The target was thioredoxin from Sulfuricurvum.

Target sequence: MKKIIFTLLVLTFSLFGADIKWEKDIVSAVDRAAKEKKPLMVLVTKNGCRWCEVLKEKTLKTPKVVSIVNHDFVAYEGVVDEGTVPPSLMTQGTPATWFIKGKSPMFEPIMGAVESEDFLKALDIVKQEYKKSATQK

Starting binder sequence: DFLELARRRFREFERVEENPTREALRELRDFIEEARDYIENNEPSDEEIEYFFRFQLLYIIYKYHLRNQ

Backbone model:
């Protein structure tokens, strides 16, 4: 009885916060972000990109990062090699991280990778700026 | 050594994070372009890439504080 309850709790917890919920396409990502009044995070990567791998497999796998992105953002990944990067968001290098309000970038893209503590600071600033713009308009 | 320069410049820019001037914003932008040029023309270390990200984040923070003035 204890083992069954513990197993069910582990499965339920894993389903709610294990990985970032990447949107399947940019159109649905923009629409959902607008509907839910959340900033859209767009990650631009390519195959064979060392820093993309560090960002995606370490920083973006951090439980607190996953929780905040899944709860407070909508997330989309465009991959250069797959042709899924929106043309207006294409960057010279990868990884690049865009933050979008509505259909417009809030800032220039942030190039590179960083550990979770600094990435969390970035997410917090974006949430504050997004909220401020929404309340002032 | 670019890494030592980045560490020093980051501390300088970070010191005024809470109340930057428009001049500091311009200086930070200029340094970000210098860092971008270095990144594009060299094989940067992990730590240099992390500082590049952090400078760009600091620029956003500067704009945030100056937008309210």

All structures and effects described here came from computer predictions, and none was tested in the lab.

In the first round, binder Ala35 was changed to Val, and predicted binding was greatly reduced. Ala35 sat in the second helix without lasting contact with the target, and the Val variant could not be placed reliably. A branched side chain may have disturbed the binder's own packing, but the contacts offered no explanation.

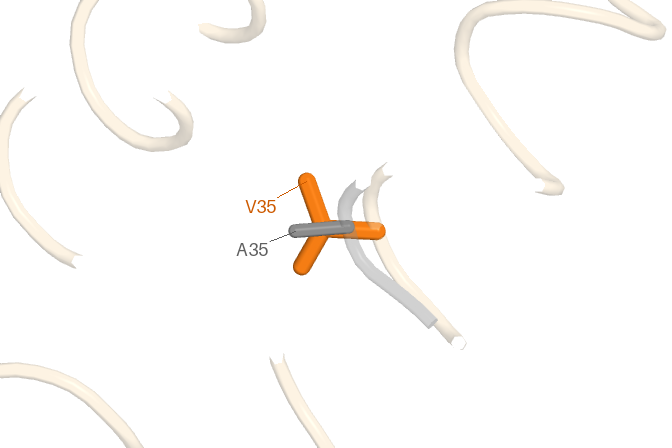
Ala35 to Val, with the old side chain in gray and the new one in orange; target residues, blue in the close-ups, are too distant to appear here. Each close-up shows one of several predicted models, with close polar atoms joined by dashes; the text counts only contacts that most of the models share.

Round two changed Phe53 to Ile in the binder's third helix, and predicted affinity fell. The Phe ring had rested on the target loop at Ile110, Gly112, Ala113 and Val114, and on nearby Phe119. Ile left the binding position uncertain, perhaps because it kept the hydrophobicity but lacked a broad, flat face to cover that surface.

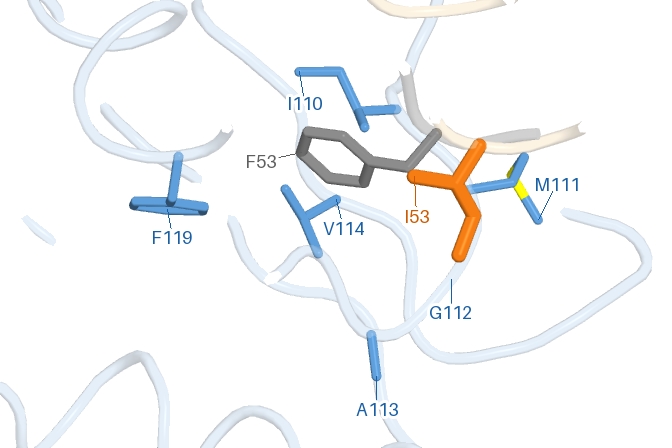
Phe53 to Ile, with target Ile110 through Val114 and Phe119.

Changing binder Arg36 to Tyr in round three sharply reduced predicted binding. This second-helix Arg had only grazed target Met111, and no dependable complex emerged with Tyr. So faint a contact did not explain so large a loss.

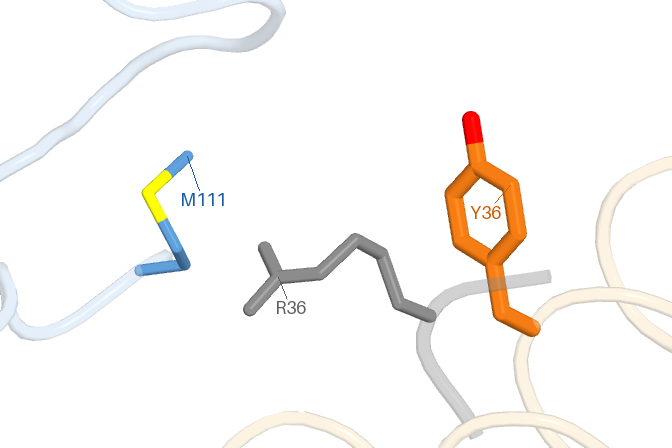
Arg36 to Tyr, with target Met111.

Round four combined Phe53 to Ser with Arg67 to Ile, both in the binder's third helix. Predicted affinity fell. Small, polar Ser could hardly replace the ring on the target loop, and Ile could not reproduce Arg67's salt bridge to target Glu129. The variant's placement was uncertain, and either substitution could have been responsible.

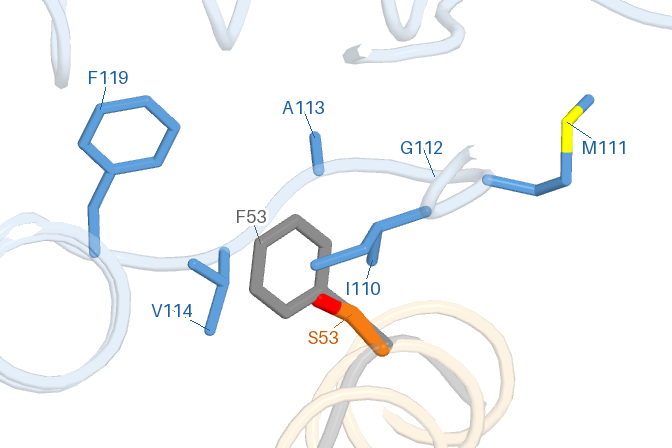
Phe53 to Ser, laid onto the earlier design's pose, with target Ile110 through Val114 and Phe119.

Binder Asp46 to Asn and Arg54 to Leu came together in round five, and predicted binding was much reduced. In the third helix, Asp46 had paired with target Arg50 and leaned on target Trp51, while Arg54 had lain against target Asp118 and formed a salt bridge with it. Losing those charge pairs plausibly explained why no clear binding position remained, though their contributions could not be separated.

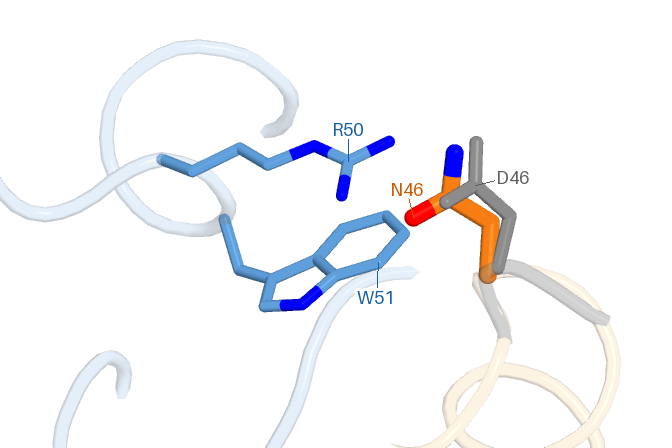
Asp46 to Asn, laid onto the earlier design's pose, with target Arg50 and Trp51.

In round six, binder Phe53 to Val lowered predicted affinity. Like Ile, Val gave no trustworthy arrangement on the target. It offered even less surface to the loop around target Gly112, again suggesting that hydrophobicity alone could not stand in for the ring.

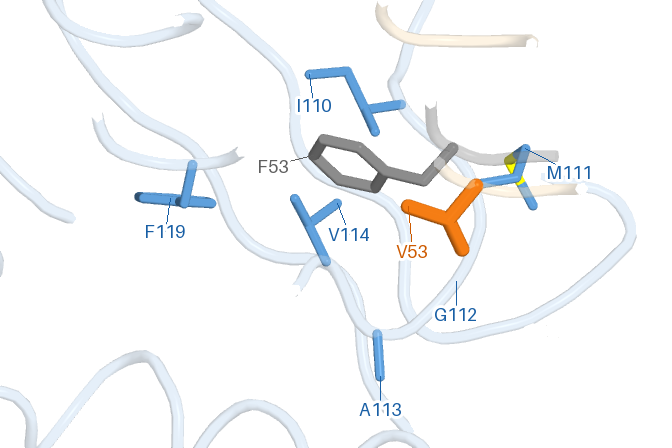
Phe53 to Val, with target Ile110 through Val114 and Phe119.

Round seven changed Asn68 to Trp, near the end of the binder's third helix, and predicted binding was reduced. Asn had made a hydrogen bond to target Lys132, whereas the Trp variant had no well-defined placement. A bulky ring may have been awkward at this polar edge of the site.

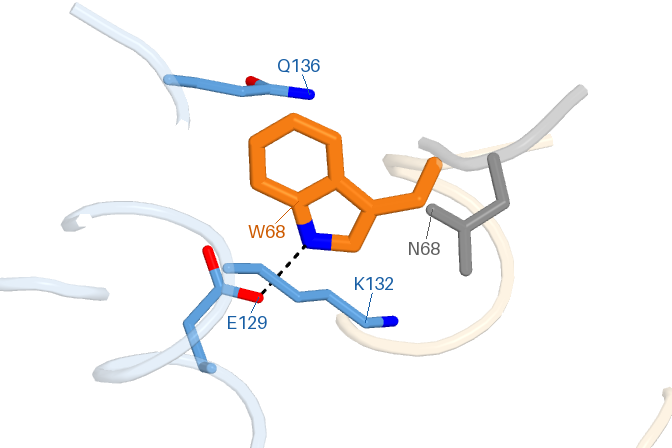
Asn68 to Trp, with target Glu129, Lys132 and Gln136.

With binder Asn68 to Asp in round eight, predicted binding was essentially unchanged. Asp made no persistent contact, although its charge might have been expected to attract target Lys132. The hydrogen bond therefore seemed dispensable, making bulk the likelier problem with Trp. The starting sequence remained the best design so far.

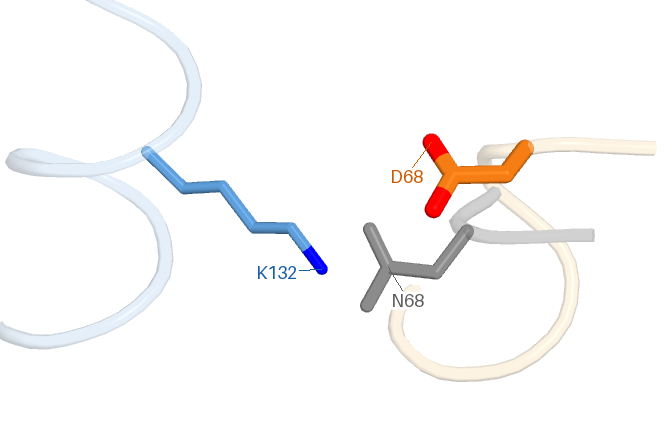
Asn68 to Asp, with target Lys132.

Round nine tried Phe52 to Arg in the binder's third helix, and predicted affinity fell. Phe52 had lain against target Met111, a natural partner for an aromatic ring. Arg left the complex poorly defined, possibly because its charge suited neither that contact nor the binder's own packing.

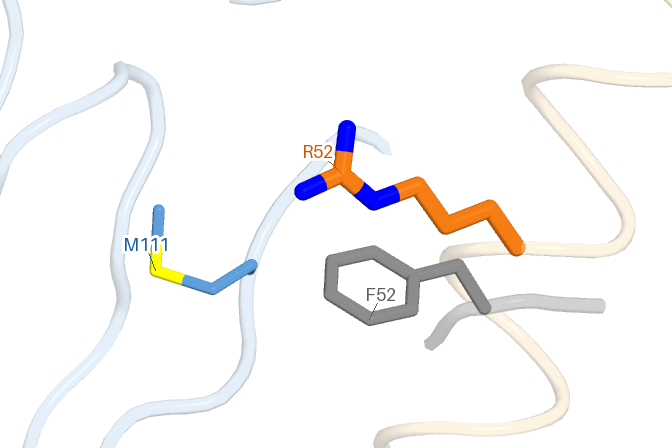
Phe52 to Arg, with target Met111.

Binder Ser45 to Tyr and Phe52 to Met, paired in round ten, brought a steep fall in predicted affinity. Ser45, in the loop before the third helix, had only brushed target Trp51. The variant could not be positioned with confidence. Tyr might have crowded that spot, or flexible Met might have poorly replaced the ring beside target Met111, but neither was tested alone.

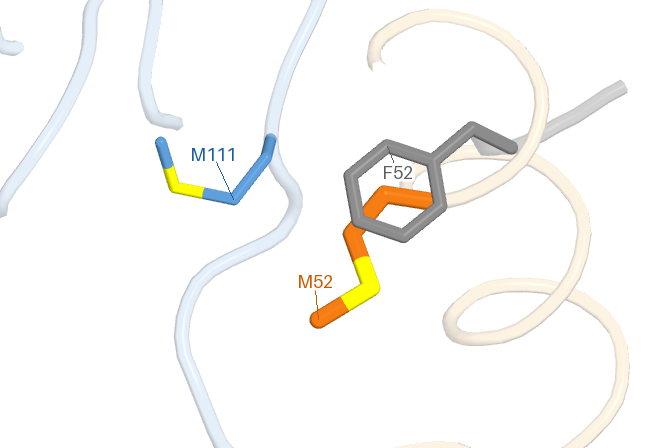
Phe52 to Met, with target Met111.

In round eleven, Glu50 to Asp in the binder's third helix greatly reduced predicted binding. Glu50 had sat close to target Glu115, a pairing of like charges, and the Asp variant found no convincing position. Asp kept the negative charge while being shorter and less favorable in a helix, which may have added a cost without relieving the repulsion.

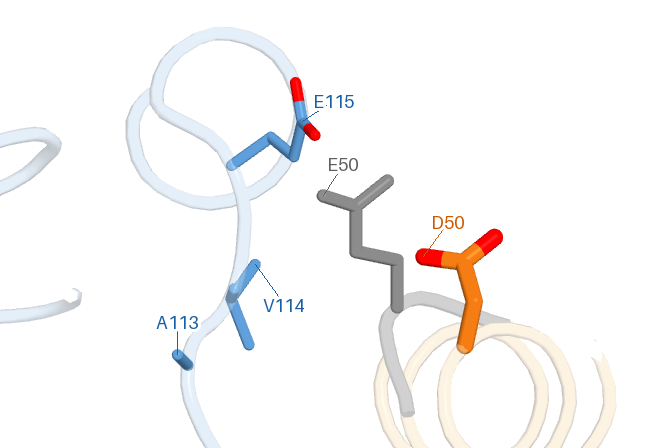
Glu50 to Asp, with target Ala113, Val114 and Glu115.

Round twelve made Glu40 to Asp in the binder's second helix, and predicted affinity fell. Glu40 had made only marginal contact with target Gln92, and Asp left the placement in doubt. The contacts did not account for this, although weakening of the helix was again possible.

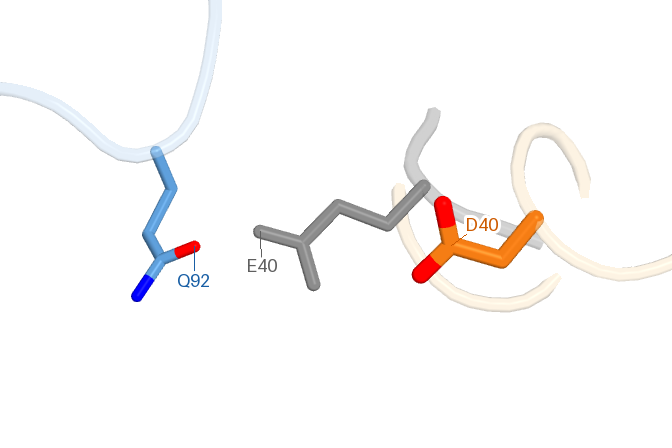
Glu40 to Asp, with target Gln92.

Round thirteen joined binder Arg22 to Glu with Ile49 to Val, and predicted binding was greatly improved. Position 22, in the second helix, had no stable target contact with either residue. In the third helix, Ile49 had touched target Trp51 and Gly112, and the smaller Val kept only Trp51.

Binder Glu50 and Phe53 now also settled against target Trp51, and binder Glu17, a loop residue, added packing to its salt bridge with target Lys121. Meanwhile, Phe52 left target Met111, and Phe53 left target Ile110 and Val114. The smaller side chain may have let the helix shift toward Trp51, but an indirect effect of the charge reversal could not be excluded. Both substitutions were carried forward in the best design so far.

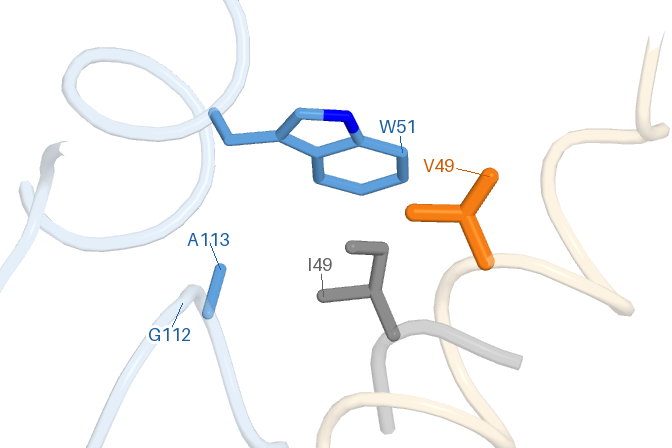
Ile49 to Val, with target Trp51, Gly112 and Ala113.

On that background, round fourteen changed Gln56 to Arg in the binder's third helix, and predicted affinity rose. Gln56 had by then only skimmed target Met111, whereas Arg lay against it. The longer side chain probably supplied useful packing surface, enough to outweigh binder Ile60's loss of contact with target Ile110. Arg56 was kept in the best design so far.

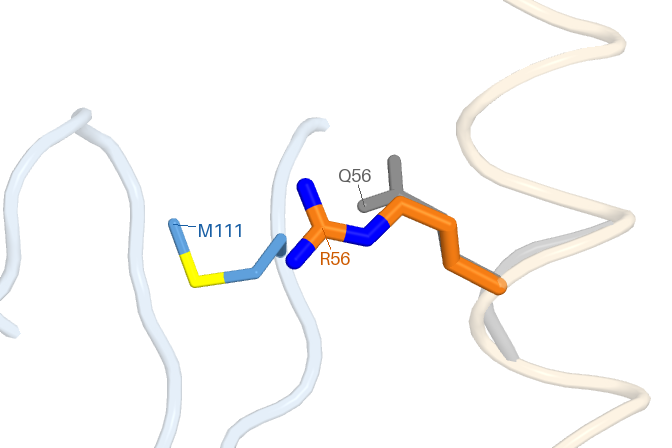
Gln56 to Arg, with target Met111.

In round fifteen, binder Phe53 to His cut predicted affinity sharply. Phe had covered target Trp51, Gly112 and Ala113, while His sat against Met111 and Gly112. Binder Val49 and Glu50 also lost Trp51, and binder Asp46 lost its salt bridge to target Arg50. A new salt bridge from binder Arg56 to target Glu108 and packing of binder Tyr64 on target Gln128 evidently did not compensate. Together with the earlier variants, this suggested that position 53 needed a ring both large and nonpolar.

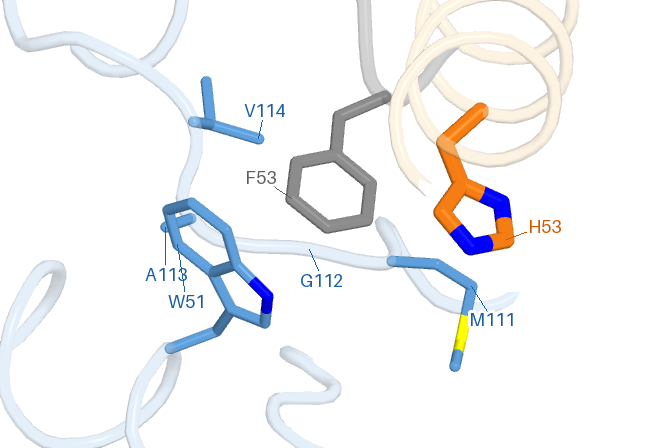
Phe53 to His, with target Trp51 and Met111 through Val114.

Round sixteen changed Tyr64 to Asp in the binder's third helix, and predicted binding was severely reduced. Tyr had nestled against target Phe107, Ile125 and Glu129 and formed a hydrogen bond to Gln128. Asp yielded no reliable complex, probably because it removed that broad contact and brought a negative charge near Glu129.

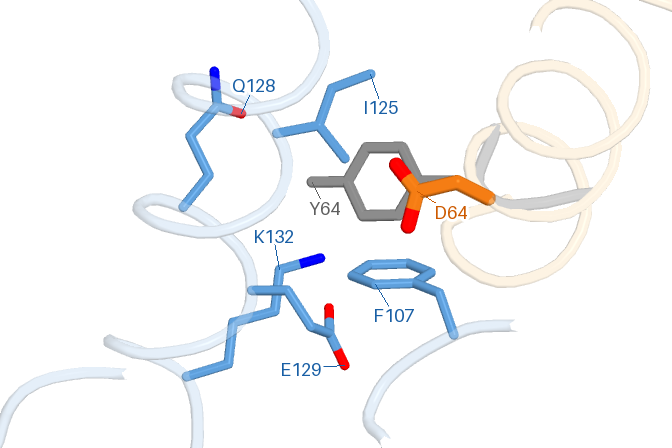
Tyr64 to Asp, laid onto the earlier design's pose, with target Phe107, Ile125, Gln128, Glu129 and Lys132.

Binder Glu50 to Arg, in round seventeen, improved predicted binding. Arg preserved the packing against target Trp51 and replaced the like-charge encounter with target Glu115 by a salt bridge. Given the earlier Asp result, a long, positive side chain appeared to suit this position, and the substitution was kept.

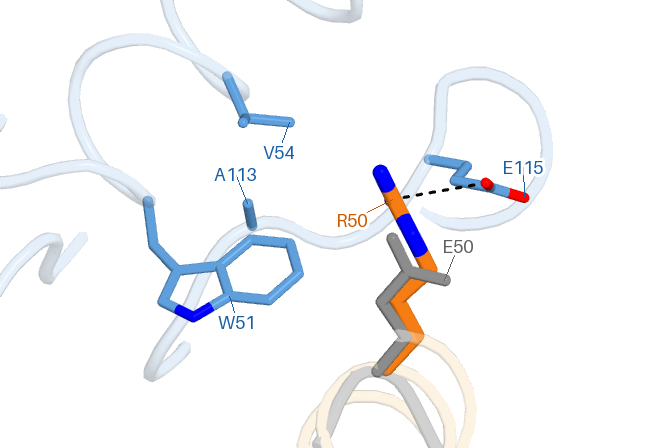
Glu50 to Arg, with target Trp51, Val54, Ala113 and Glu115.

The best design overall carried Arg22 to Glu, Ile49 to Val, Glu50 to Arg and Gln56 to Arg. Its interface was modelled with confidence, and its predicted binding was greatly improved over the start.

Final binder sequence: DFLELARRRFREFERVEENPTEEALRELRDFIEEARDYIENNEPSDEEVRYFFRFRLLYIIYKYHLRNQ

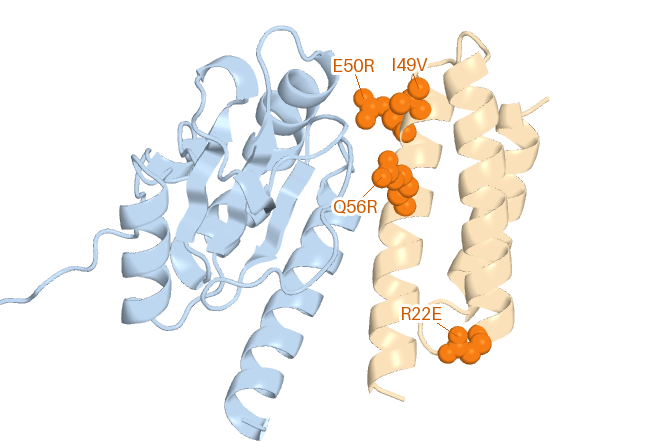
The whole final complex, with the target in pale blue, the binder in pale orange and the side chains that differ from the start as orange spheres.

Overall, the predictions favored a binder that laid its third helix along the target's Met106 to Glu115 loop and the neighboring helices. The clearest preferences were for large aromatics: Phe at binder position 53 against target Trp51, Gly112 and Ala113, and Tyr at 64 against target Phe107, Ile125 and Glu129. Binder Leu57, Ile60 and Ile61 supplied hydrophobic contacts between them but were never varied. Val49 also sat against target Trp51, though its benefit was never separated from that of binder Glu22.

Around those contacts, the predictions favored long side chains and complementary charges, with binder Arg56 on target Met111 and binder Arg50 paired with target Glu115. The final model also held salt bridges from binder Asp46, Arg54, Glu17 and Lys63 to target Arg50, Asp118, Lys121 and Glu108, respectively. Binder position 68 accepted either Asn or Asp.

The binder changes that the predictions disfavored were smaller or more polar residues at 53, Asp at 50 or 64, Arg at 52, Trp at 68, and removing the charges at 46 and 54 together. Val35, Tyr36 and Asp40 in the second helix also lowered predicted affinity, so a position with little target contact was not necessarily free to change.